Nanobody design review: a DUF4440 domain-containing protein

The starting design was a 120-residue nanobody modelled against a DUF4440 domain-containing protein from Actinomycetota, lying across the target's helices and an adjoining strand. All structures and effects described here came from computational prediction, and none was measured.

Target: MSAQDDAELVRRGYEAFIAGDMEWLNEHLHENVVWHVPGHNVTSGDYRGREDVLGFFAKAVQLALPEFEMHDIVASDDHVVALTTIRWRRNDNGETFQDRIGQVFHLLEGQVVEVWTMGEDLAGYDRFLEGAPA

Starting nanobody: QVQLQESGGGLVQPGGSLRLSCAASGSTSTLFIMGWYRQDPGKGRELVALINRSGIAGYAGSVKGRFTISRDNAKNTVYLEMSSLKPEDTAVYYCNAIAGGGRLRLDGFWGQGTQVTVSS

Computed backbone of the complex, before any changes:
């Protein structure tokens, strides 16, 4: 697949996530996918395999609802980087948090095989999730 | 728009069982996650259980092993089987659904709640 095809797949991934299209998400996660969640909060860690990653998605939205403002998606031969502003609202108390982030994707034959996230304010996100149930 | 209707609440003795149901209607094709929260008077809502479209479920620690969430996607209905009920499970139980709102946004919808009372 071309770099442009990879970038379009990642764009479709954000759309599928928001639409709740779990079949599409499952088909486009590699069976050995690794999703790295940075920081020191209740969601932080490595999620391995489709079921574990989908479980992470469910856990994340149970804690807070995201909104993504997409700035750009760029791709090289090896990486896709999605640049967004993400806005969160805690479900239990209505608190909000906003950050600018980059999510980096590795793809293999049209499936996401590895993801990591870089944020401008990871400590703020950790504080935003303090007191959240495990 | 999604509308959620709960049923199955009531009064039960400690150790008893109840089954809650929540039927979704309206624009249900984008439902991502469904689940249950509960709320004591004067407190915030706490998550009880959730389930995604694939049937992957999560539970609050206080109910793990006693409650089971399940989902019938054809009926857009989520169920909560509650067993070994304790007085501390007394609360209003709210159905929740998370849907894609377009433009990379998730929308949350709530039912009106159903009372569960566990008392001797």
């Amino acid at each position: 697949m071309s770099a442009q095809d990879d970038a379009e797949l990642v764009r479709r991934g954000y759309e599928a996530f928001i639409a709740g299209d779990m079949e599409w998400l499952n088909e486009h996660l590699h069976e050995n996918v690794v999703w790295h969640v940075p920081g020191h909060n209740v969601t932080s860690g490595d999620y391995r395999g489709r079921e574990d990653v989908l479980g992470f998605f469910a856990k994340a939205v149970q804690l807070a609802l995201p909104e993504f403002e997409m700035h750009d998606i760029v791709a090289s031969d090896d990486h896709v980087v999605a640049l967004t502003t993400i806005r969160w609202r805690r479900n239990d108390n209505g608190e909000t948090f906003q950050d600018r982030i980059g999510q980096v994707f590795h793809l293999l034959e049209g499936q996401v095989v590895e993801v990591w996230t870089m944020g401008e304010d990871l400590a703020g996100y950790d504080r935003f999730l303090e007191g959240a149930p495990a | 728009q999604v509308q959620l209707q709960e049923s199955g609440g009531g009064l039960v003795q400690p150790g008893g069982s109840l089954r809650l149901s929540c039927a979704a209607s309206g624009s249900t094709s984008t439902l991502f996650i469904m689940g249950w929260y509960r709320q004591d008077p004067g407190k915030g809502r706490e998550l009880v259980a959730l389930i995604n479209r694939s049937g992957i479920a999560g539970y609050a620690g206080s109910v793990k092993g006693r409650f089971t969430i399940s989902r019938d996607n054809a009926k857009n209905t989520v169920y909560l089987e509650m067993s070994s009920l304790k007085p501390e499970d007394t609360a209003v139980y709210y159905c929740n659904a998370i849907a894609g709102g377009g433009r990379l946004r998730l929308d949350g919808f709530w039912g009106q709640g159903t009372q569960v009372t566990v008392s001797s």

Numbering runs sequentially along each chain and follows no antibody scheme. In the binder's CDR3, L104 nestled among target Y14, E15, F68 and M70 and formed a main-chain hydrogen bond with F68. Binder R105 lay against target E67, L106 against I18, V61 and P66, and I98 against L65. From CDR1, F32 covered target G20 and M22, while I33 met target A58. Framework L47 and CDR2 L50 touched target Q62, and framework Y37 hydrogen-bonded to target N91 and the backbone of Q62.

1. With R105T, the predicted interaction with the target suffered. Both arginine and threonine rested against target E67 from this CDR3 position. Threonine is shorter and uncharged, so the swap probably gave up a favorable attraction to the glutamate. The starting design remained the running best.

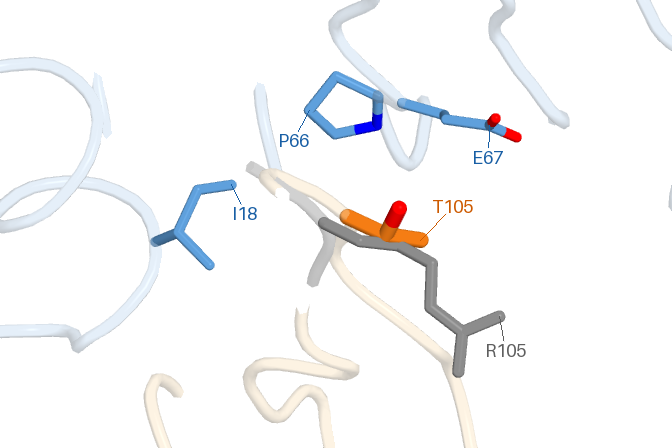
R105T is shown with the old side chain in gray, the new one in orange and target I18, P66 and E67 in blue. Dashes in these pictures mark polar contacts in a single prediction; some don't hold up in repeat predictions, and the text doesn't count them.

2. Benchmarked against the running best, the G100L/L104R variant ranked far lower for predicted binding. In CDR3, G100 had only grazed target I18, while L104 had sat among target Y14, E15, F68 and M70. The variant could not be placed reliably on the target. A charge in that largely hydrophobic patch or crowding at position 100 could have been responsible, and both swaps were dropped.

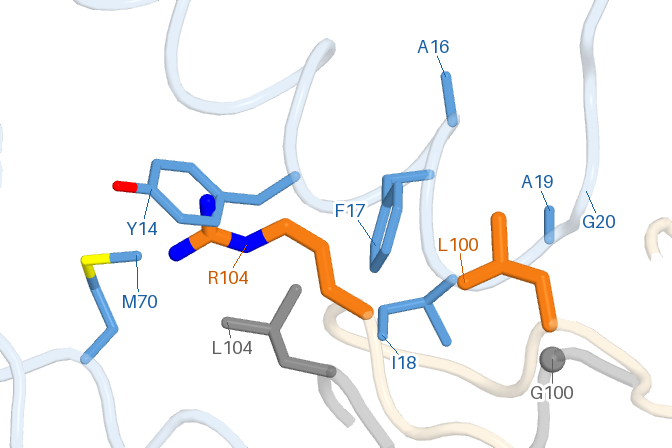
G100L/L104R is laid onto the earlier design's pose, near target Y14, F17, I18, A19 and M70.

3. The binder with G100A was a stronger predicted hit than the running best. Alanine, like glycine, only brushed target I18, so the contacts did not explain the gain. Alanine restricts the backbone more than glycine does and may have steadied CDR3. G100A was carried forward.

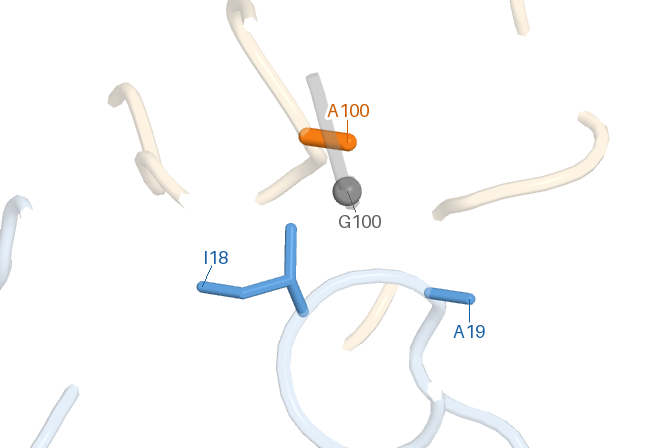
G100A is shown beside target I18 and A19.

4. Following G58D, the complex showed severely impaired binding in the prediction. Binder G58, in CDR2, had made no consistent contact with the target, and the variant had no dependable bound arrangement. Aspartate may have disturbed the nanobody's local shape or charge, but the contacts offered no explanation. The glycine stayed.

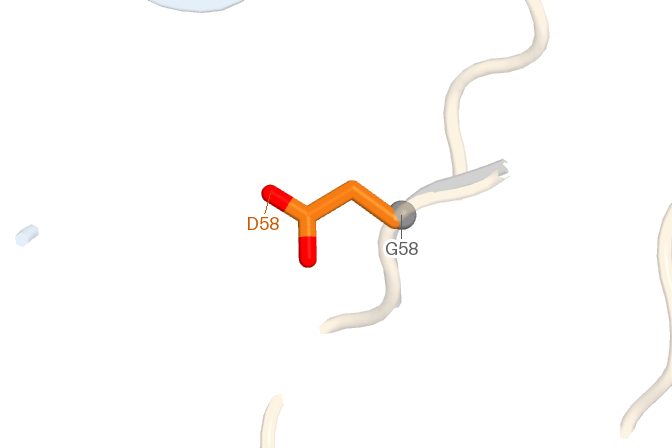
G58D is laid onto the earlier design's pose, with no target residue near enough to draw.

5. The modelled interaction between the target and the I33W/L106I variant suffered. Tryptophan kept the CDR1 contact with target A58. In CDR3, isoleucine kept target I18, V61 and P66, including the main-chain hydrogen bond to P66, and added F17, while binder F32 reached target A19. The added contacts did not account for the decline, and this trial could not assign it to either swap. Neither was kept.

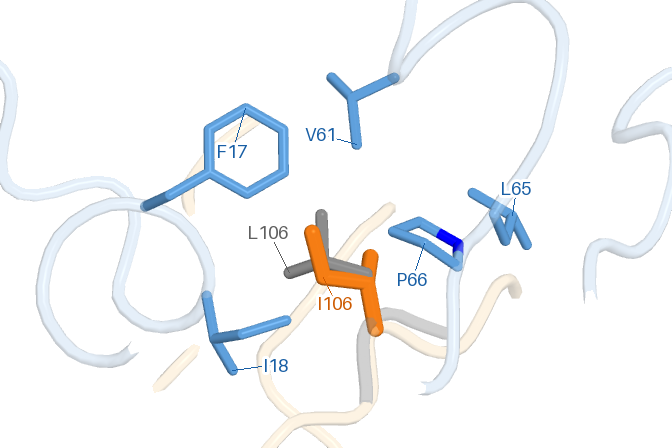
L106I is shown with target F17, I18, V61, L65 and P66.

6. Benchmarked against the running best, F32R/I33W ranked about equally for predicted binding. Binder F32 had lain against target F17, G20, M22 and V61; arginine instead hydrogen-bonded to the backbones of F17 and I18 and touched A19 and G20. Binder W33 stayed on target A58, L104 gained target I18, and L106 gained target L65. Polar bonds may have offset the lost aromatic contact, although the tryptophan's share was unknown. The running best did not change.

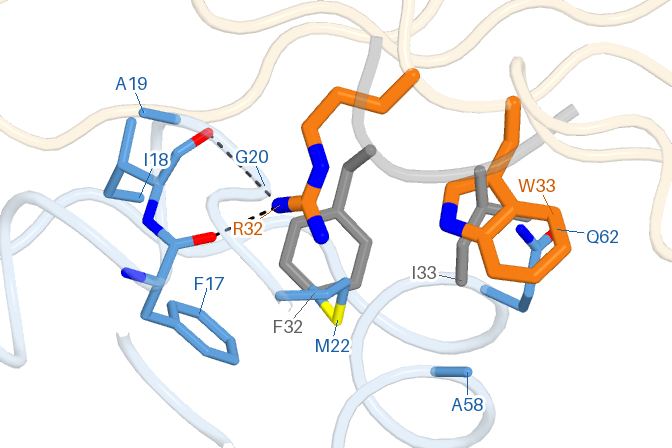
F32R/I33W is shown with target F17, I18, A19, G20, M22 and A58.

7. The binder with F32Y/I33L was a stronger computed hit than the running best. Tyrosine retained target G20 and V61 and met I18 in place of F17 and M22, while leucine retained target A58. Elsewhere, framework W110 gained a hydrogen bond to the backbone of target N91. These conservative swaps preserved an aromatic beside an aliphatic residue and may have seated CDR1 better. Neither could be credited alone, and both joined G100A in the running best.

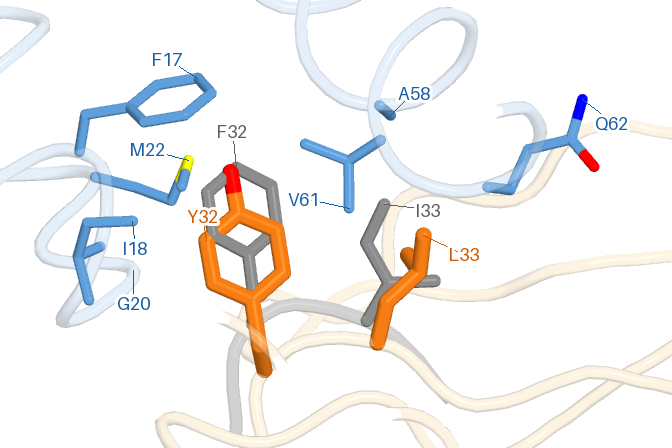
F32Y/I33L is shown with target F17, I18, G20, M22, A58 and V61.

8. Following L33W/G58D, predicted binding was impaired. Tryptophan still touched target A58, and binder D58, like the glycine, made no lasting target contact. Binder Y32 lost target V61, and binder R53 and W110 lost their hydrogen bonds to the backbones of target A19 and N91, respectively. The scattered losses suggested a shift in seating, which either swap could have caused. Both were set aside.

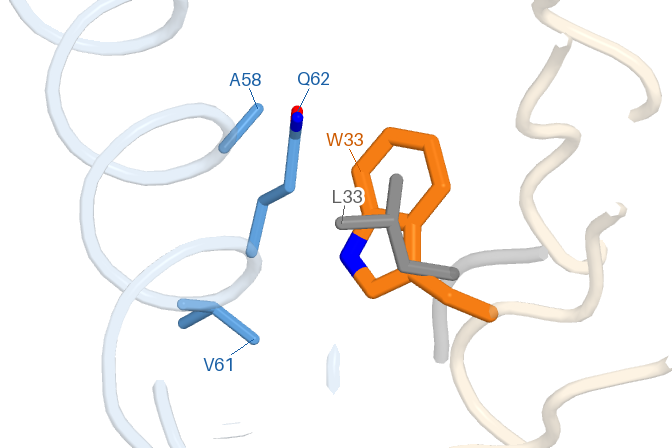
L33W is shown with target A58, V61 and Q62.

9. With L31I/L33W, the computed interaction suffered. Binder position 31 had no regular target partner as either residue, and W33 remained against target A58. Binder Y32 traded target V61 for M22 and A100 gained target I18, but the hydrogen bonds from binder Y37 to target Q62 and from W110 to the target N91 backbone disappeared. The bulky indole may have displaced its neighbors, though its effect was not isolated. The running best stood.

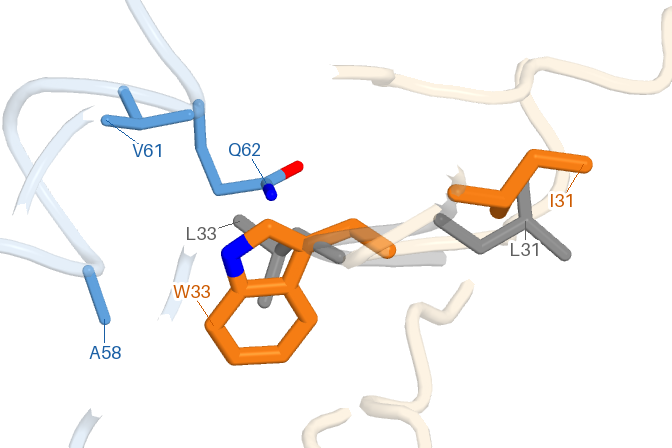
L31I/L33W is shown with target A58, V61 and Q62.

10. Benchmarked against the running best, L106I alone ranked lower for predicted binding. Isoleucine preserved the contacts with target I18, V61 and P66 and the main-chain bond to P66, but no longer reached L65. Binder Y32 came away from target I18 and V61, while binder A100 gained I18. Since the two side chains are equal in size and similarly hydrophobic, isoleucine's branching next to the backbone was a plausible cause. Leucine was retained.

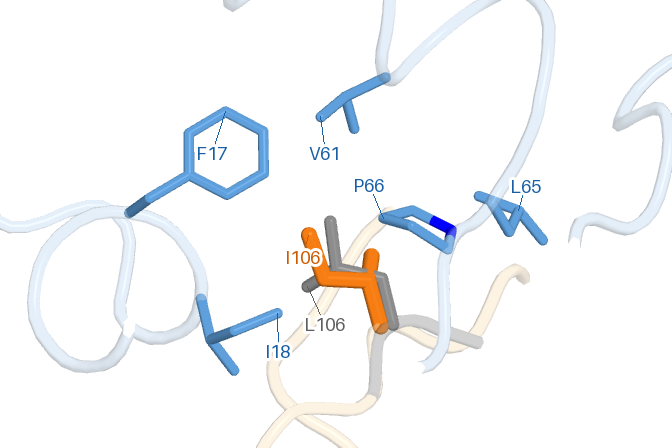
L106I is shown among target F17, I18, V61, L65 and P66.

11. The binder with L50F was a stronger predicted hit than the running best. Leucine at this CDR2 position had reached only target Q62, whereas phenylalanine spread along the helix over A58, K59 and Q62. Binder T30 gained target A19, and Y32 exchanged target I18 for F17 and M22. The ring's broader cover of the alanine and the carbon stems of lysine and glutamine probably helped outweigh the loss of the hydrogen bonds from binder R53 and W110 to the target backbone. L50F was carried forward.

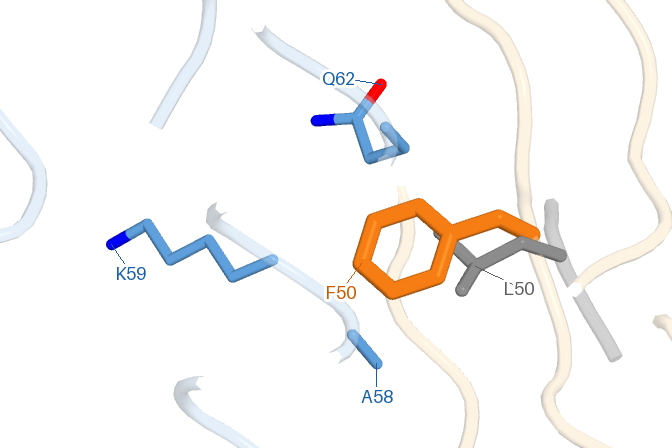
L50F is shown with target A58, K59 and Q62.

12. Following L106I on this new background, modelled binding was greatly impaired. Isoleucine kept leucine's target partners and added F17, and binder A100 gained target I18. However, binder L33 lost target A58, and F50 lost target A58 and K59. A small change of shape in CDR3 thus appeared to loosen the hold of the other loops on the helix. The swap was discarded.

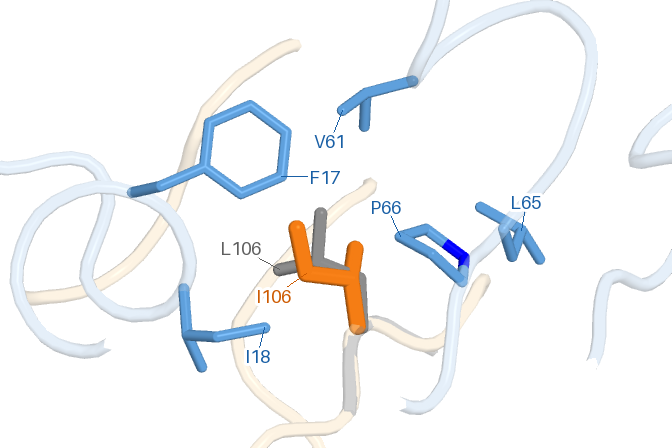
L106I is shown next to target F17, I18, V61, L65 and P66.

13. The predicted interaction between the target and the L31I/L106I variant suffered heavily. Binder position 31 still had no consistent target contact, and I106 again added target F17 to the existing partners. In CDR1, T30 lost target A19, and Y32 moved from target F17 and M22 to A19. The preceding trial suggested that L106I was enough to cause such a decline, and L31I did not rescue it. Neither swap was kept.

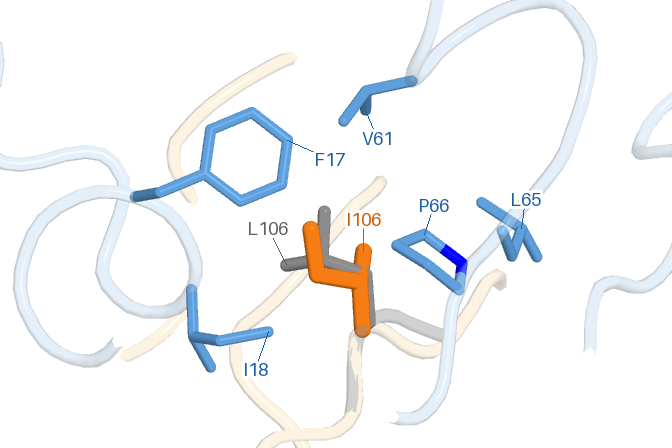
L106I is shown alongside target F17, I18, V61, L65 and P66.

14. Benchmarked against the running best, R103I ranked about equally for predicted binding. Neither side chain engaged the target consistently from this CDR3 position, which probably explained why so large a chemical change mattered so little. The running best kept its arginine.

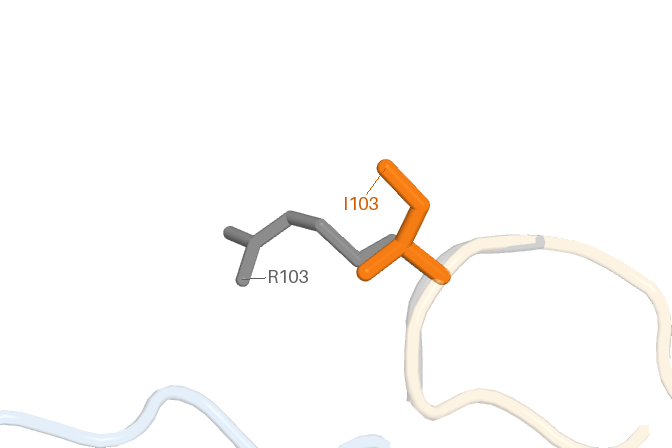
R103I is shown with no target residue close enough to draw.

15. The binder with Y32R was a weaker predicted hit than the running best. Tyrosine had covered target F17, G20, M22 and V61, whereas arginine touched G20 and hydrogen-bonded to the F17 backbone. Binder L104 and L106 gained target I18 and L65, respectively, but T30 lost target A19 and L33 lost target Q62. Arginine had been tolerated in place of phenylalanine alongside I33W, yet here its polar contact apparently could not replace the tyrosine's fit. Tyrosine stayed.

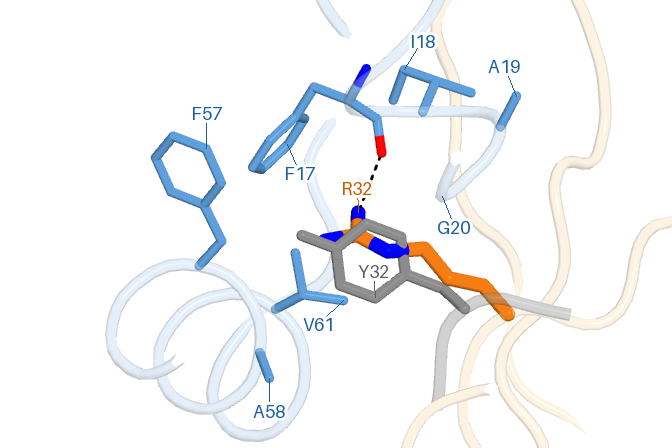
Y32R is shown with target F17, I18, A19, G20, F57, A58 and V61.

The best design overall carried F32Y/I33L/L50F/G100A. It ranked far above the start for predicted binding, and its interface was modelled with confidence.

Final nanobody: QVQLQESGGGLVQPGGSLRLSCAASGSTSTLYLMGWYRQDPGKGRELVAFINRSGIAGYAGSVKGRFTISRDNAKNTVYLEMSSLKPEDTAVYYCNAIAAGGRLRLDGFWGQGTQVTVSS

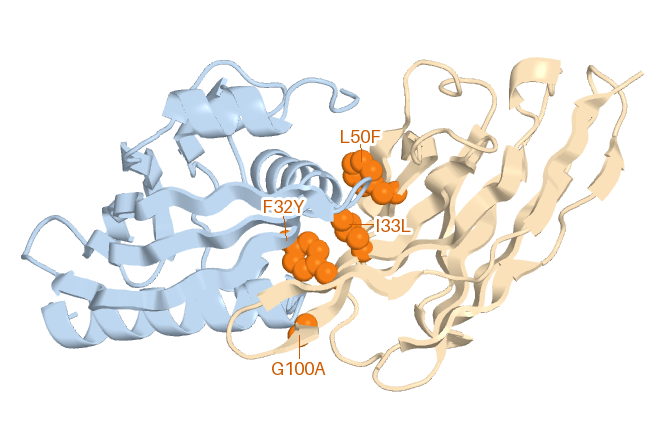
The whole final complex is shown with the target in pale blue, the binder in pale orange and the side chains changed by F32Y/I33L/L50F/G100A as orange spheres.

The predictions favored a binder that covered the target's helices with well-fitted hydrophobic side chains and paired its CDR3 backbone with target P66 and F68. On the helices, this meant an aromatic residue at binder position 32 over target F17, G20, M22 and V61, a medium aliphatic residue at 33, and phenylalanine at 50 over target A58, K59 and Q62. In CDR3, they favored alanine over glycine at 100, arginine over threonine at 105 beside target E67, and leucine at 106 against target I18, V61 and P66. Binder L104 in its hydrophobic patch and the hydrogen bonds from framework Y37 to target Q62 and N91 were present in both the starting and final designs, though neither position was tested alone.

The predictions disfavored isoleucine at binder position 106 in every background tried, as well as aspartate at 58, arginine in place of Y32, and the G100L/L104R pair. Tryptophan at 33 was never tested alone, but no variant carrying it improved. Side-chain shape appeared to matter more on this target than simply adding contacts.